The target is CsrA, the carbon storage regulator of Pseudomonas.

Target sequence: MGYLVKNFSSGQSVSITLAEDADCLELAKRMAGTGIRINTIKAKASNARIGFHAPAGLTPKKHYDDHLREGFLALTRKVDEAICITIQPWADPQAALLSLKREGIWVVFFGPHNGGIKLLIQAPQELLVLREELVR

Starting minibinder sequence: MSIKDVYDIKVYENGKYIGDIETYKELKESLKKTAKKEGVDFEDPLQNMLYAMLKIKAGRKKVYKPNKNGPVKYIIKKKEEQ

The two are predicted to dock like this:
Amino acid sequence: MGYLVKNFSSGQSVSITLAEDADCLELAKRMAGTGIRINTIKAKASNARIGFHAPAGLTPKKHYDDHLREGFLALTRKVDEAICITIQPWADPQAALLSLKREGIWVVFFGPHNGGIKLLIQAPQELLVLREELVR
Amino acid sequence: MSIKDVYDIKVYENGKYIGDIETYKELKESLKKTAKKEGVDFEDPLQNMLYAMLKIKAGRKKVYKPNKNGPVKYIIKKKEEQ
């Protein structure tokens, strides 16, 4: 189980990468099922507390250097709202894991936004990034 | 792998067949055009459709409308497993 809860300043990020010893069969099942969950625990004027919950075989890691980049998917989330990352319905699960190994998943805390936060997300095209309320 | 390998997606406007969706790029382009025409945010229809596609069982189909009062619908059939 990969689990990370940290405070973030604008520009700081999390990478989620494949662990060297990951069980790729089991991980593919977990990614197609529950996937990765990212939630906003607290939001302040310049800082946010964000939780990352990844299946065993994935490693979330905080990066302190500013990595604001173009081309990331921008999503806003209020406190207690979450994002889920799963495998695209059209994608082969093993191809998705290979792309995840090559590219990782990157989540950048951009900053505060309308009583919540703005996140920038880059994930392989084989992964689907969803607002959690759509997953019902 | 491409959408056409897993799904058969047909697009209708006002009941008239207007084409198939075969790739993820084509799906995004179609939904973006529909969202602009029907006055909805592009990200919502894309996320909703992809989630609906996740839930379709092999050999079954689903109808998706980005705006339930709008003219465009997508008929999505998941192909039989090999």

All structures and binding outcomes described here come from computational prediction, and none has been measured.

## Variant 1: N48Y

With N48Y, in the binder's second helix, predicted affinity rises sharply. The tyrosine only grazes target L134, as the asparagine did, but the surrounding interface shifts. Binder E43 now rests against target L73 and A74, and binder Q47 gains target L75 while leaving L134. Binder Y24 loses its hydrogen bond to target Q88, and binder L50 parts from target P89. The benefit may come from this reseating of the helix more than from the new ring's own contact. N48Y becomes the baseline.

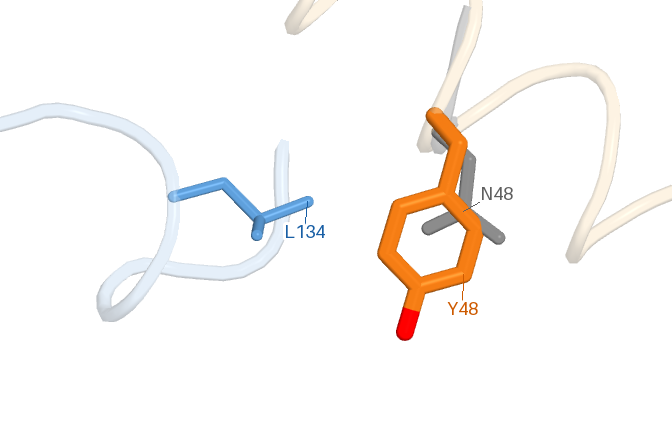
N48Y near target L134, with the old binder laid onto the new pose; the old side chain is gray, the new one orange and the target's residues blue. In every panel, a dashed line is a polar contact in that particular model; the discussion ignores those that don't recur across predictions.

## Variant 2: Y51L

Y51L, one turn further along that helix, makes predicted affinity fall steeply. Leucine still lies against target L134, as tyrosine did, and binder L54 picks up target P89. However, binder K55 loses its hydrogen bond to the backbone of target V135. A smaller, purely hydrophobic side chain may be unable to hold this end of the helix in the same position. The baseline keeps Y51.

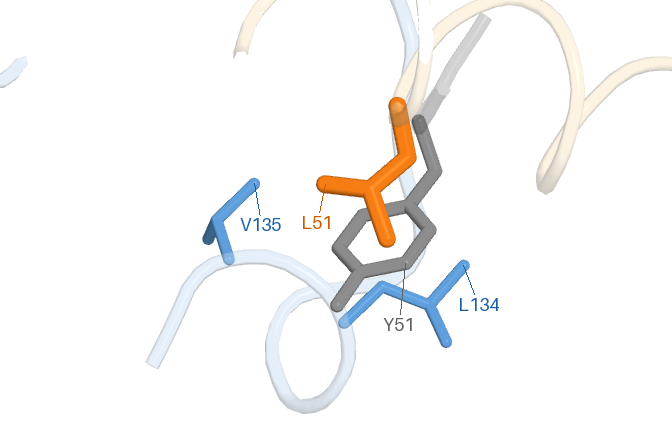
Y51L beside target L134 and V135.

## Variant 3: S2K + Q47F

Predicted affinity falls far below the baseline with S2K + Q47F, and the binder can no longer be placed reliably. S2, in the N-terminal loop, only brushed target W90. Q47, in the second helix, lay against target L75, L130 and R131 and formed hydrogen bonds with the backbone of V129 and R131. Phenylalanine cannot make those bonds, which makes it the likelier cause, although the pair does not separate the two effects. Neither mutation is kept.

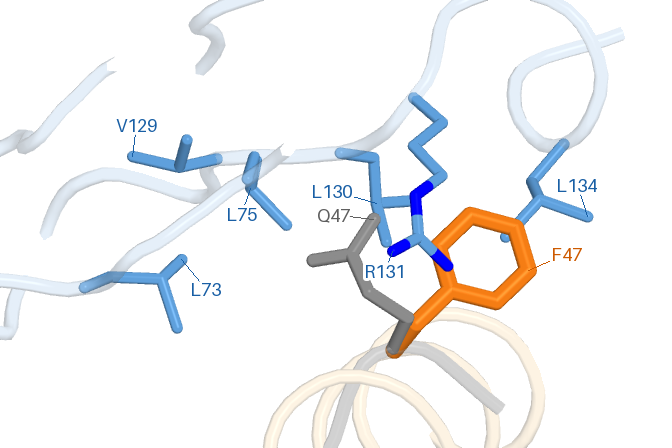
Q47F laid onto the earlier design's pose, near target L75, V129, L130 and R131.

## Variant 4: L50N

L50N leaves predicted affinity essentially unchanged. Asparagine takes over the leucine's contact with target L128 from the second helix, and binder M53 gains a contact with target W90. A polar residue of similar size is tolerated, so this position apparently does not depend on being strongly hydrophobic. With nothing gained, the baseline retains L50.

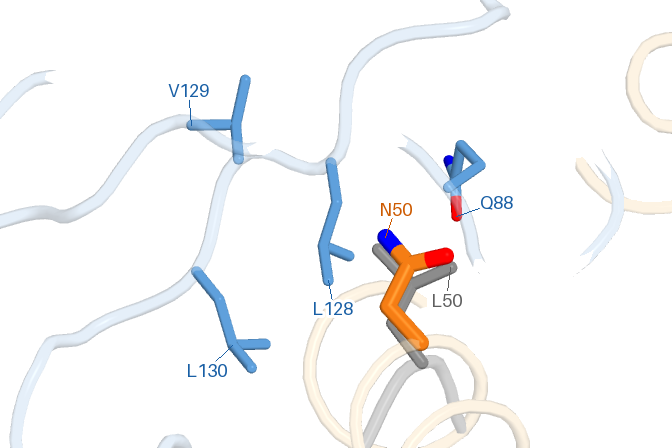
L50N with target Q88, L128, V129 and L130.

## Variant 5: Q47W

On its own, Q47W brings a large fall in predicted affinity and leaves the binding pose uncertain. Glutamine's slim side chain fits among target L75, L130 and R131 while its amide bonds to the backbone of the target strand. Tryptophan is much bulkier and cannot offer the same pairing of hydrogen bond donor and acceptor. Hydrophobic neighbours do not necessarily invite a larger ring when backbone groups also need partners. Q47 stays.

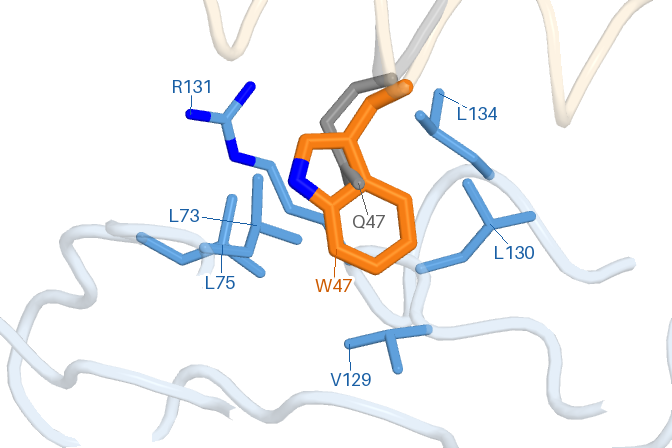
Q47W laid onto the earlier design's pose, among target L75, V129, L130 and R131.

## Variant 6: D44W

When D44W is introduced into the second helix, predicted affinity falls sharply. The aspartate formed a salt bridge with target R131, whereas the tryptophan variant has no dependable pose to inspect. The mutation both removes a charge and adds a large ring, so this variant alone cannot distinguish the lost bridge from crowding. It is set aside.

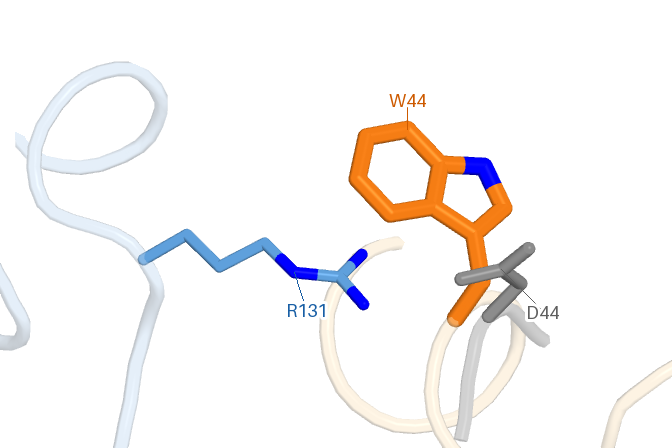
D44W laid onto the earlier design's pose, next to target R131.

## Variant 7: L46A

L46A sends predicted affinity well below the baseline. This leucine in the second helix only skimmed target L73, and alanine makes no consistent contact. Binder E43 also leaves L73, instead forming a hydrogen bond with the backbone of target L75 and a salt bridge with target R131. These new polar contacts do not make up the loss. L46 may help support the helix or seat it against the target, and it remains in the baseline.

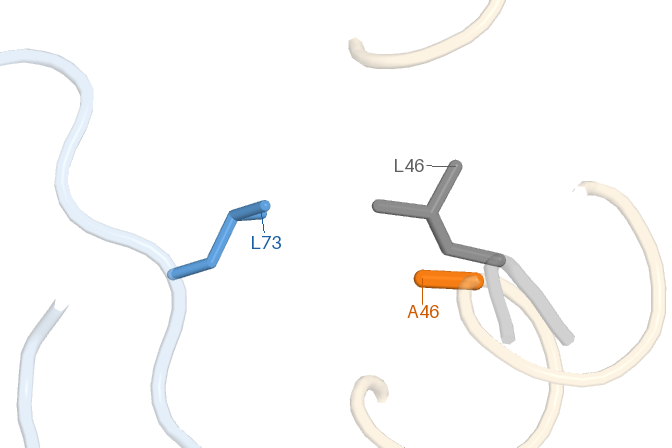
L46A near target L73.

## Variant 8: Y7M

Predicted affinity falls heavily with Y7M, and no trustworthy pose emerges. Y7, on the binder's first strand, lay against W90 in a target loop. Methionine is hydrophobic but flexible, and it lacks the broad, flat face that tyrosine can present to a tryptophan. That shape may be what this contact needs. The tyrosine is retained.

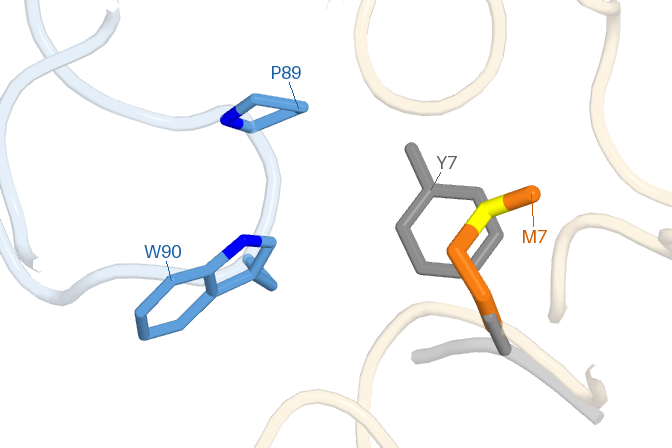
Y7M laid onto the earlier design's pose, beside target P89 and W90.

## Variant 9: Y51F

For Y51F, the outcome is a steep fall in predicted affinity, with the binder's placement left in doubt. Phenylalanine keeps the ring that met target L134 and lacks only the hydroxyl. Since leucine lacks it too, both results suggest that the hydroxyl matters. Y51 did form a hydrogen bond with the backbone of target V135 in the starting design, but that bond is not evident in the baseline, so the explanation is tentative. Y51 stays.

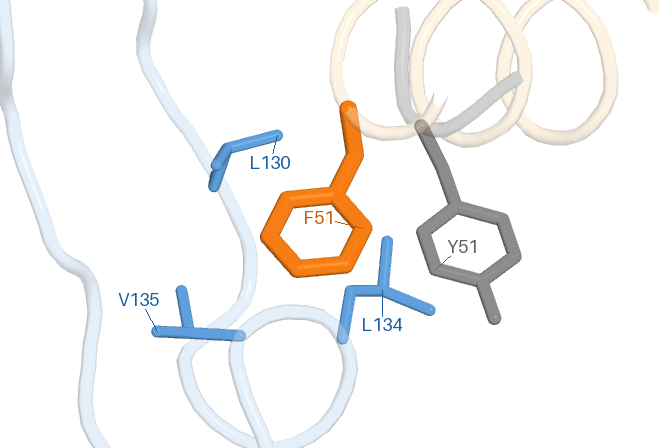
Y51F with target L130, L134 and V135.

## Variant 10: Y24K

Y24K, in the binder's first helix, causes predicted affinity to fall a long way. The tyrosine nestled against target W90 and Q125, while the lysine variant yields no reliable complex. A flexible, positively charged chain is probably a poor substitute for a ring covering this loop surface. The baseline is unchanged.

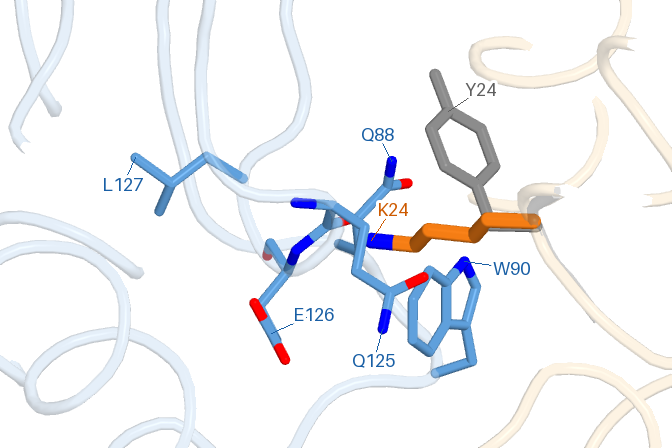
Y24K laid onto the earlier design's pose, near target Q88, W90 and Q125.

## Variant 11: F42Y + Q47E

Combining F42Y + Q47E produces a large fall in predicted affinity. F42, in the second helix, lightly touched target L73, and the tyrosine has no lasting contact. E47 forms a salt bridge with target R131 and meets L134, but gives up glutamine's backbone hydrogen bonds and its contacts with L75 and L130. Glutamate has nearly the same shape, yet its charged side chain cannot donate a hydrogen bond. That is a plausible cause, though F42Y may contribute. Both mutations are discarded.

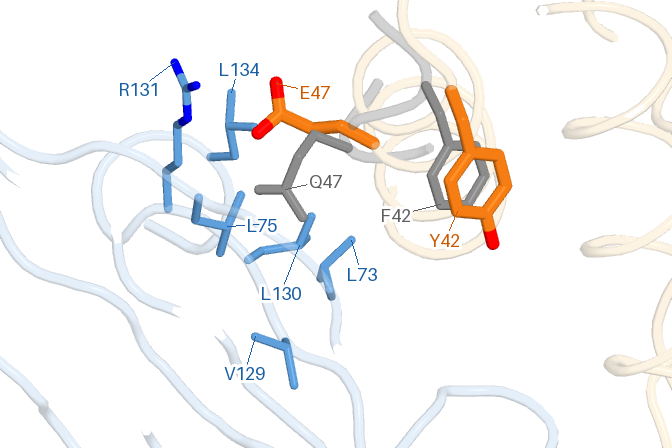
F42Y + Q47E, with target L73, L75, V129, L130, R131 and L134.

## Variant 12: L46P

With L46P, predicted affinity again falls sharply, and the pose becomes uncertain. Proline removes the leucine side chain that reached toward target L73, and it may also distort the helix immediately before binder Q47. Alanine suits helices and still fared badly here, so the missing leucine could underlie both results. L46 is kept.

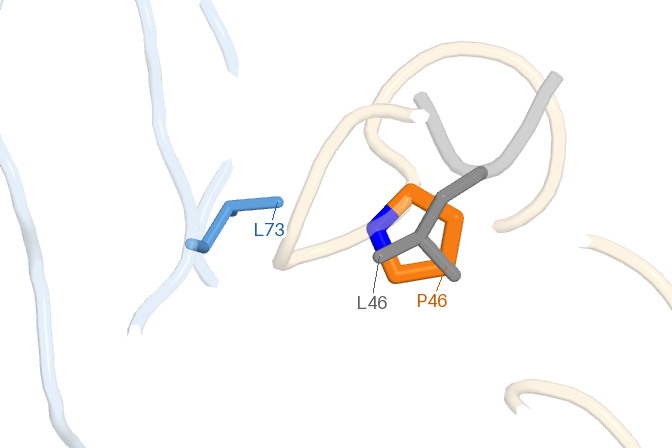
L46P laid onto the earlier design's pose, near target L73.

## Variant 13: Y7R + Q47N

Y7R + Q47N ends in a major fall in predicted affinity, without a dependable pose. Arginine replaces the ring that met target W90 with a charged chain. Asparagine preserves the amide at binder position 47 but is shorter by one carbon, perhaps too short to reach the backbone of target V129 and R131. Both positions have already proved sensitive, and either mutation could be responsible. Neither goes forward.

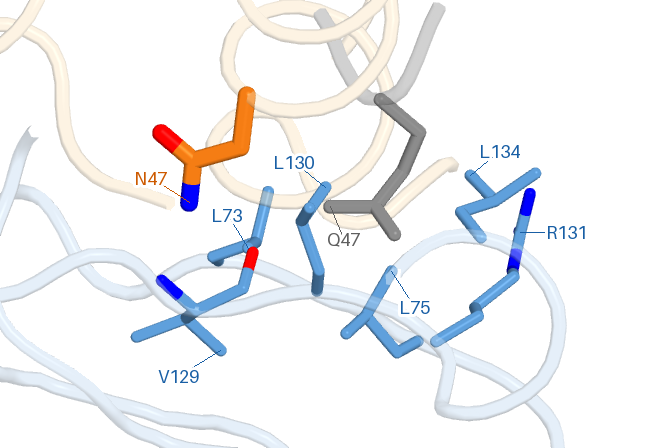
Q47N laid onto the earlier design's pose, near target L75, V129, L130 and R131.

## Variant 14: L50M + M53L

Predicted affinity falls with L50M + M53L, a swap within the second helix, though less severely than in the preceding variant. M50 maintains the contact with target L128. M53 brushed target P89 and W90, whereas L53 brushes only P89. These small differences do not clearly explain the decline, and neither mutation can be singled out. The baseline keeps L50 and M53.

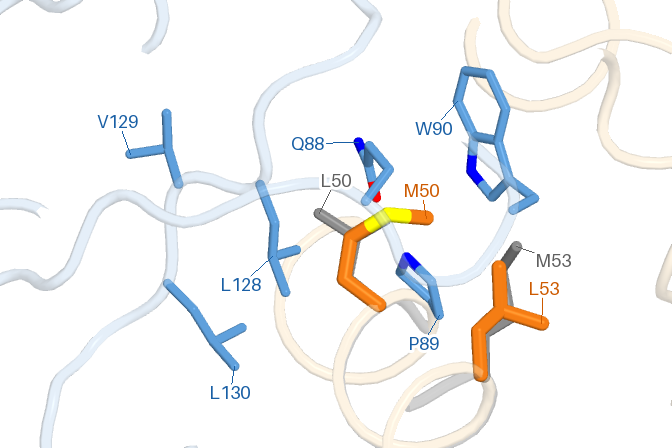
L50M + M53L, with target P89, W90, L128 and L130.

## Variant 15: Y24R

Under Y24R, predicted affinity falls substantially, and the complex cannot be modelled with confidence. Arginine has a flat tip that can stack on aromatic rings, yet it does no better than lysine at preserving the pose in which tyrosine met target W90 and Q125. The site seems to prefer a ring to a long, positive side chain, although other kinds are untested. Y24 remains.

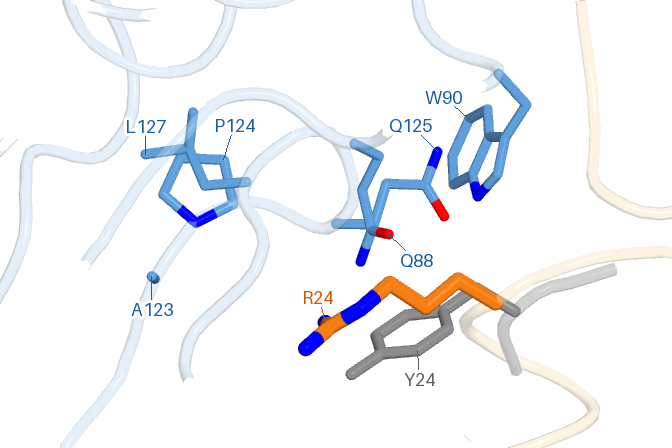
Y24R laid onto the earlier design's pose, near target Q88, W90 and Q125.

## Variant 16: S2D

S2D makes predicted affinity rise. Serine only grazed target W90, and aspartate grazes both W90 and Q125, with no new hydrogen bond or salt bridge to the target. Such light contact does little to explain the gain. One possibility is that aspartate steadies the N-terminal loop, whose other residues also meet the target. The baseline now carries N48Y + S2D.

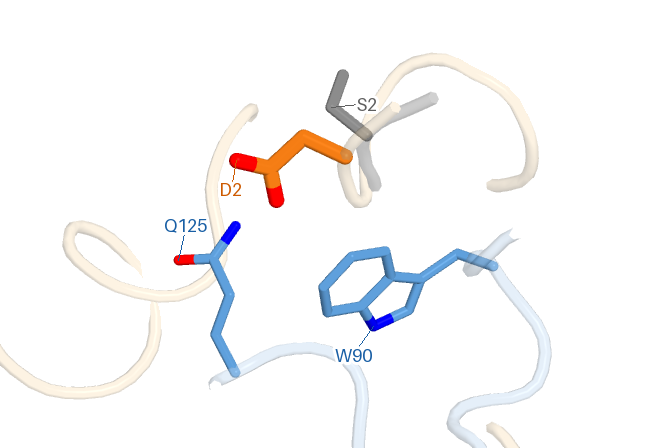
S2D beside target W90 and Q125.

## Variant 17: K28I + P45V

Predicted affinity rises with K28I + P45V. Position 28 lies in the binder's first helix and position 45 in its second, and neither makes a consistent target contact before or after mutation. The contacts therefore offer no explanation. Isoleucine might improve packing within the binder, or replacing proline might let the second helix settle differently, but the effects cannot be separated. Both mutations join the baseline.

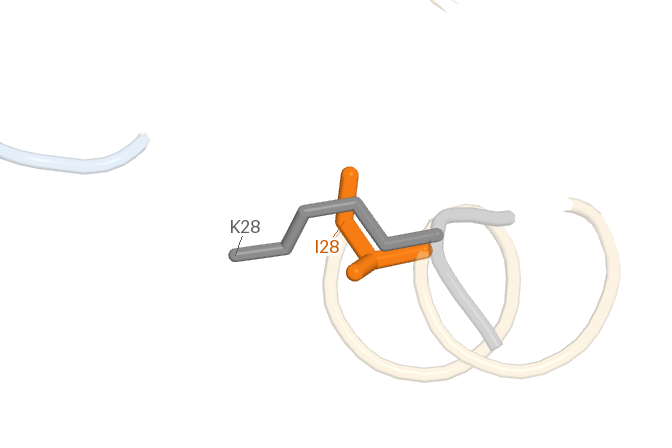
K28I, with no target residue close enough to be drawn.

## Variant 18: D44S

D44S leaves predicted affinity about level. The salt bridge with target R131 disappears, and serine makes no persistent contact in its place. The bridge thus seems dispensable in this baseline, perhaps because exposed charges are already well satisfied by water. It also suggests that the earlier fall with D44W owed more to bulk than to lost charge. The baseline keeps D44.

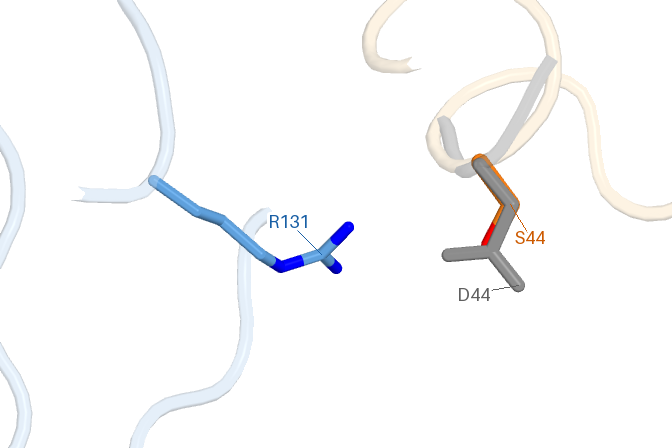
D44S near target R131.

## The final design and what the target favors

The best design carries S2D + K28I + P45V + N48Y. Its predicted affinity is far above that of the starting design, and its interface is modelled with confidence.

Final sequence: MDIKDVYDIKVYENGKYIGDIETYKELIESLKKTAKKEGVDFEDVLQYMLYAMLKIKAGRKKVYKPNKNGPVKYIIKKKEEQ

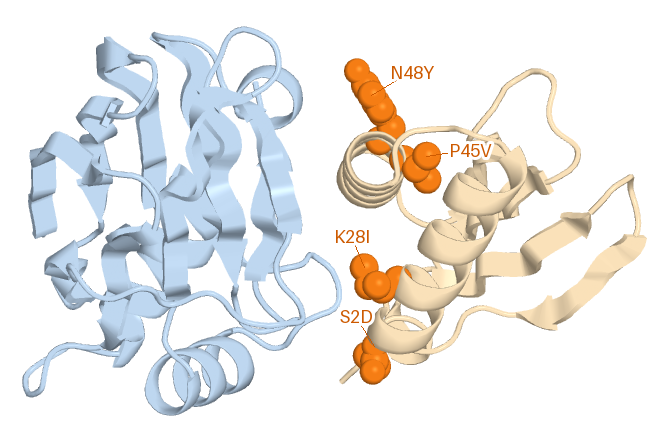
The whole final complex, with the target pale blue, the binder pale orange and side chains that differ from the start shown as orange spheres.

The predictions favor a helix laid against the target's strand residues L73 to L75 and L128 to R131. Binder position 47 is best served by glutamine, whose length and neutral amide suit the backbone of target V129 and R131. Tyrosines are favored at binder positions 48 and 51, against target L134, and at 51 even phenylalanine falls short. Binder E43 meets target L73 and A74, with leucine preferred nearby at 46. Binder L50 and L54 cover target L128, although 50 also accepts asparagine. At binder position 44, small aspartate and serine both suit, while tryptophan does not.

A second patch centers on target W90. Here the predictions favor tyrosines at binder positions 7 and 24, alongside the hydrophobic I3 and V6, with aspartate at position 2. Away from direct contact, binder I28 and V45 are favored as a pair.

The changes to avoid, by these predictions, are replacing the tyrosines at 7, 24 or 51, putting a bulky ring at 44 or 47, and shortening L46 or turning it into proline. Preserving backbone hydrogen bonds and tyrosine contacts appears more valuable than adding salt bridges to target R131.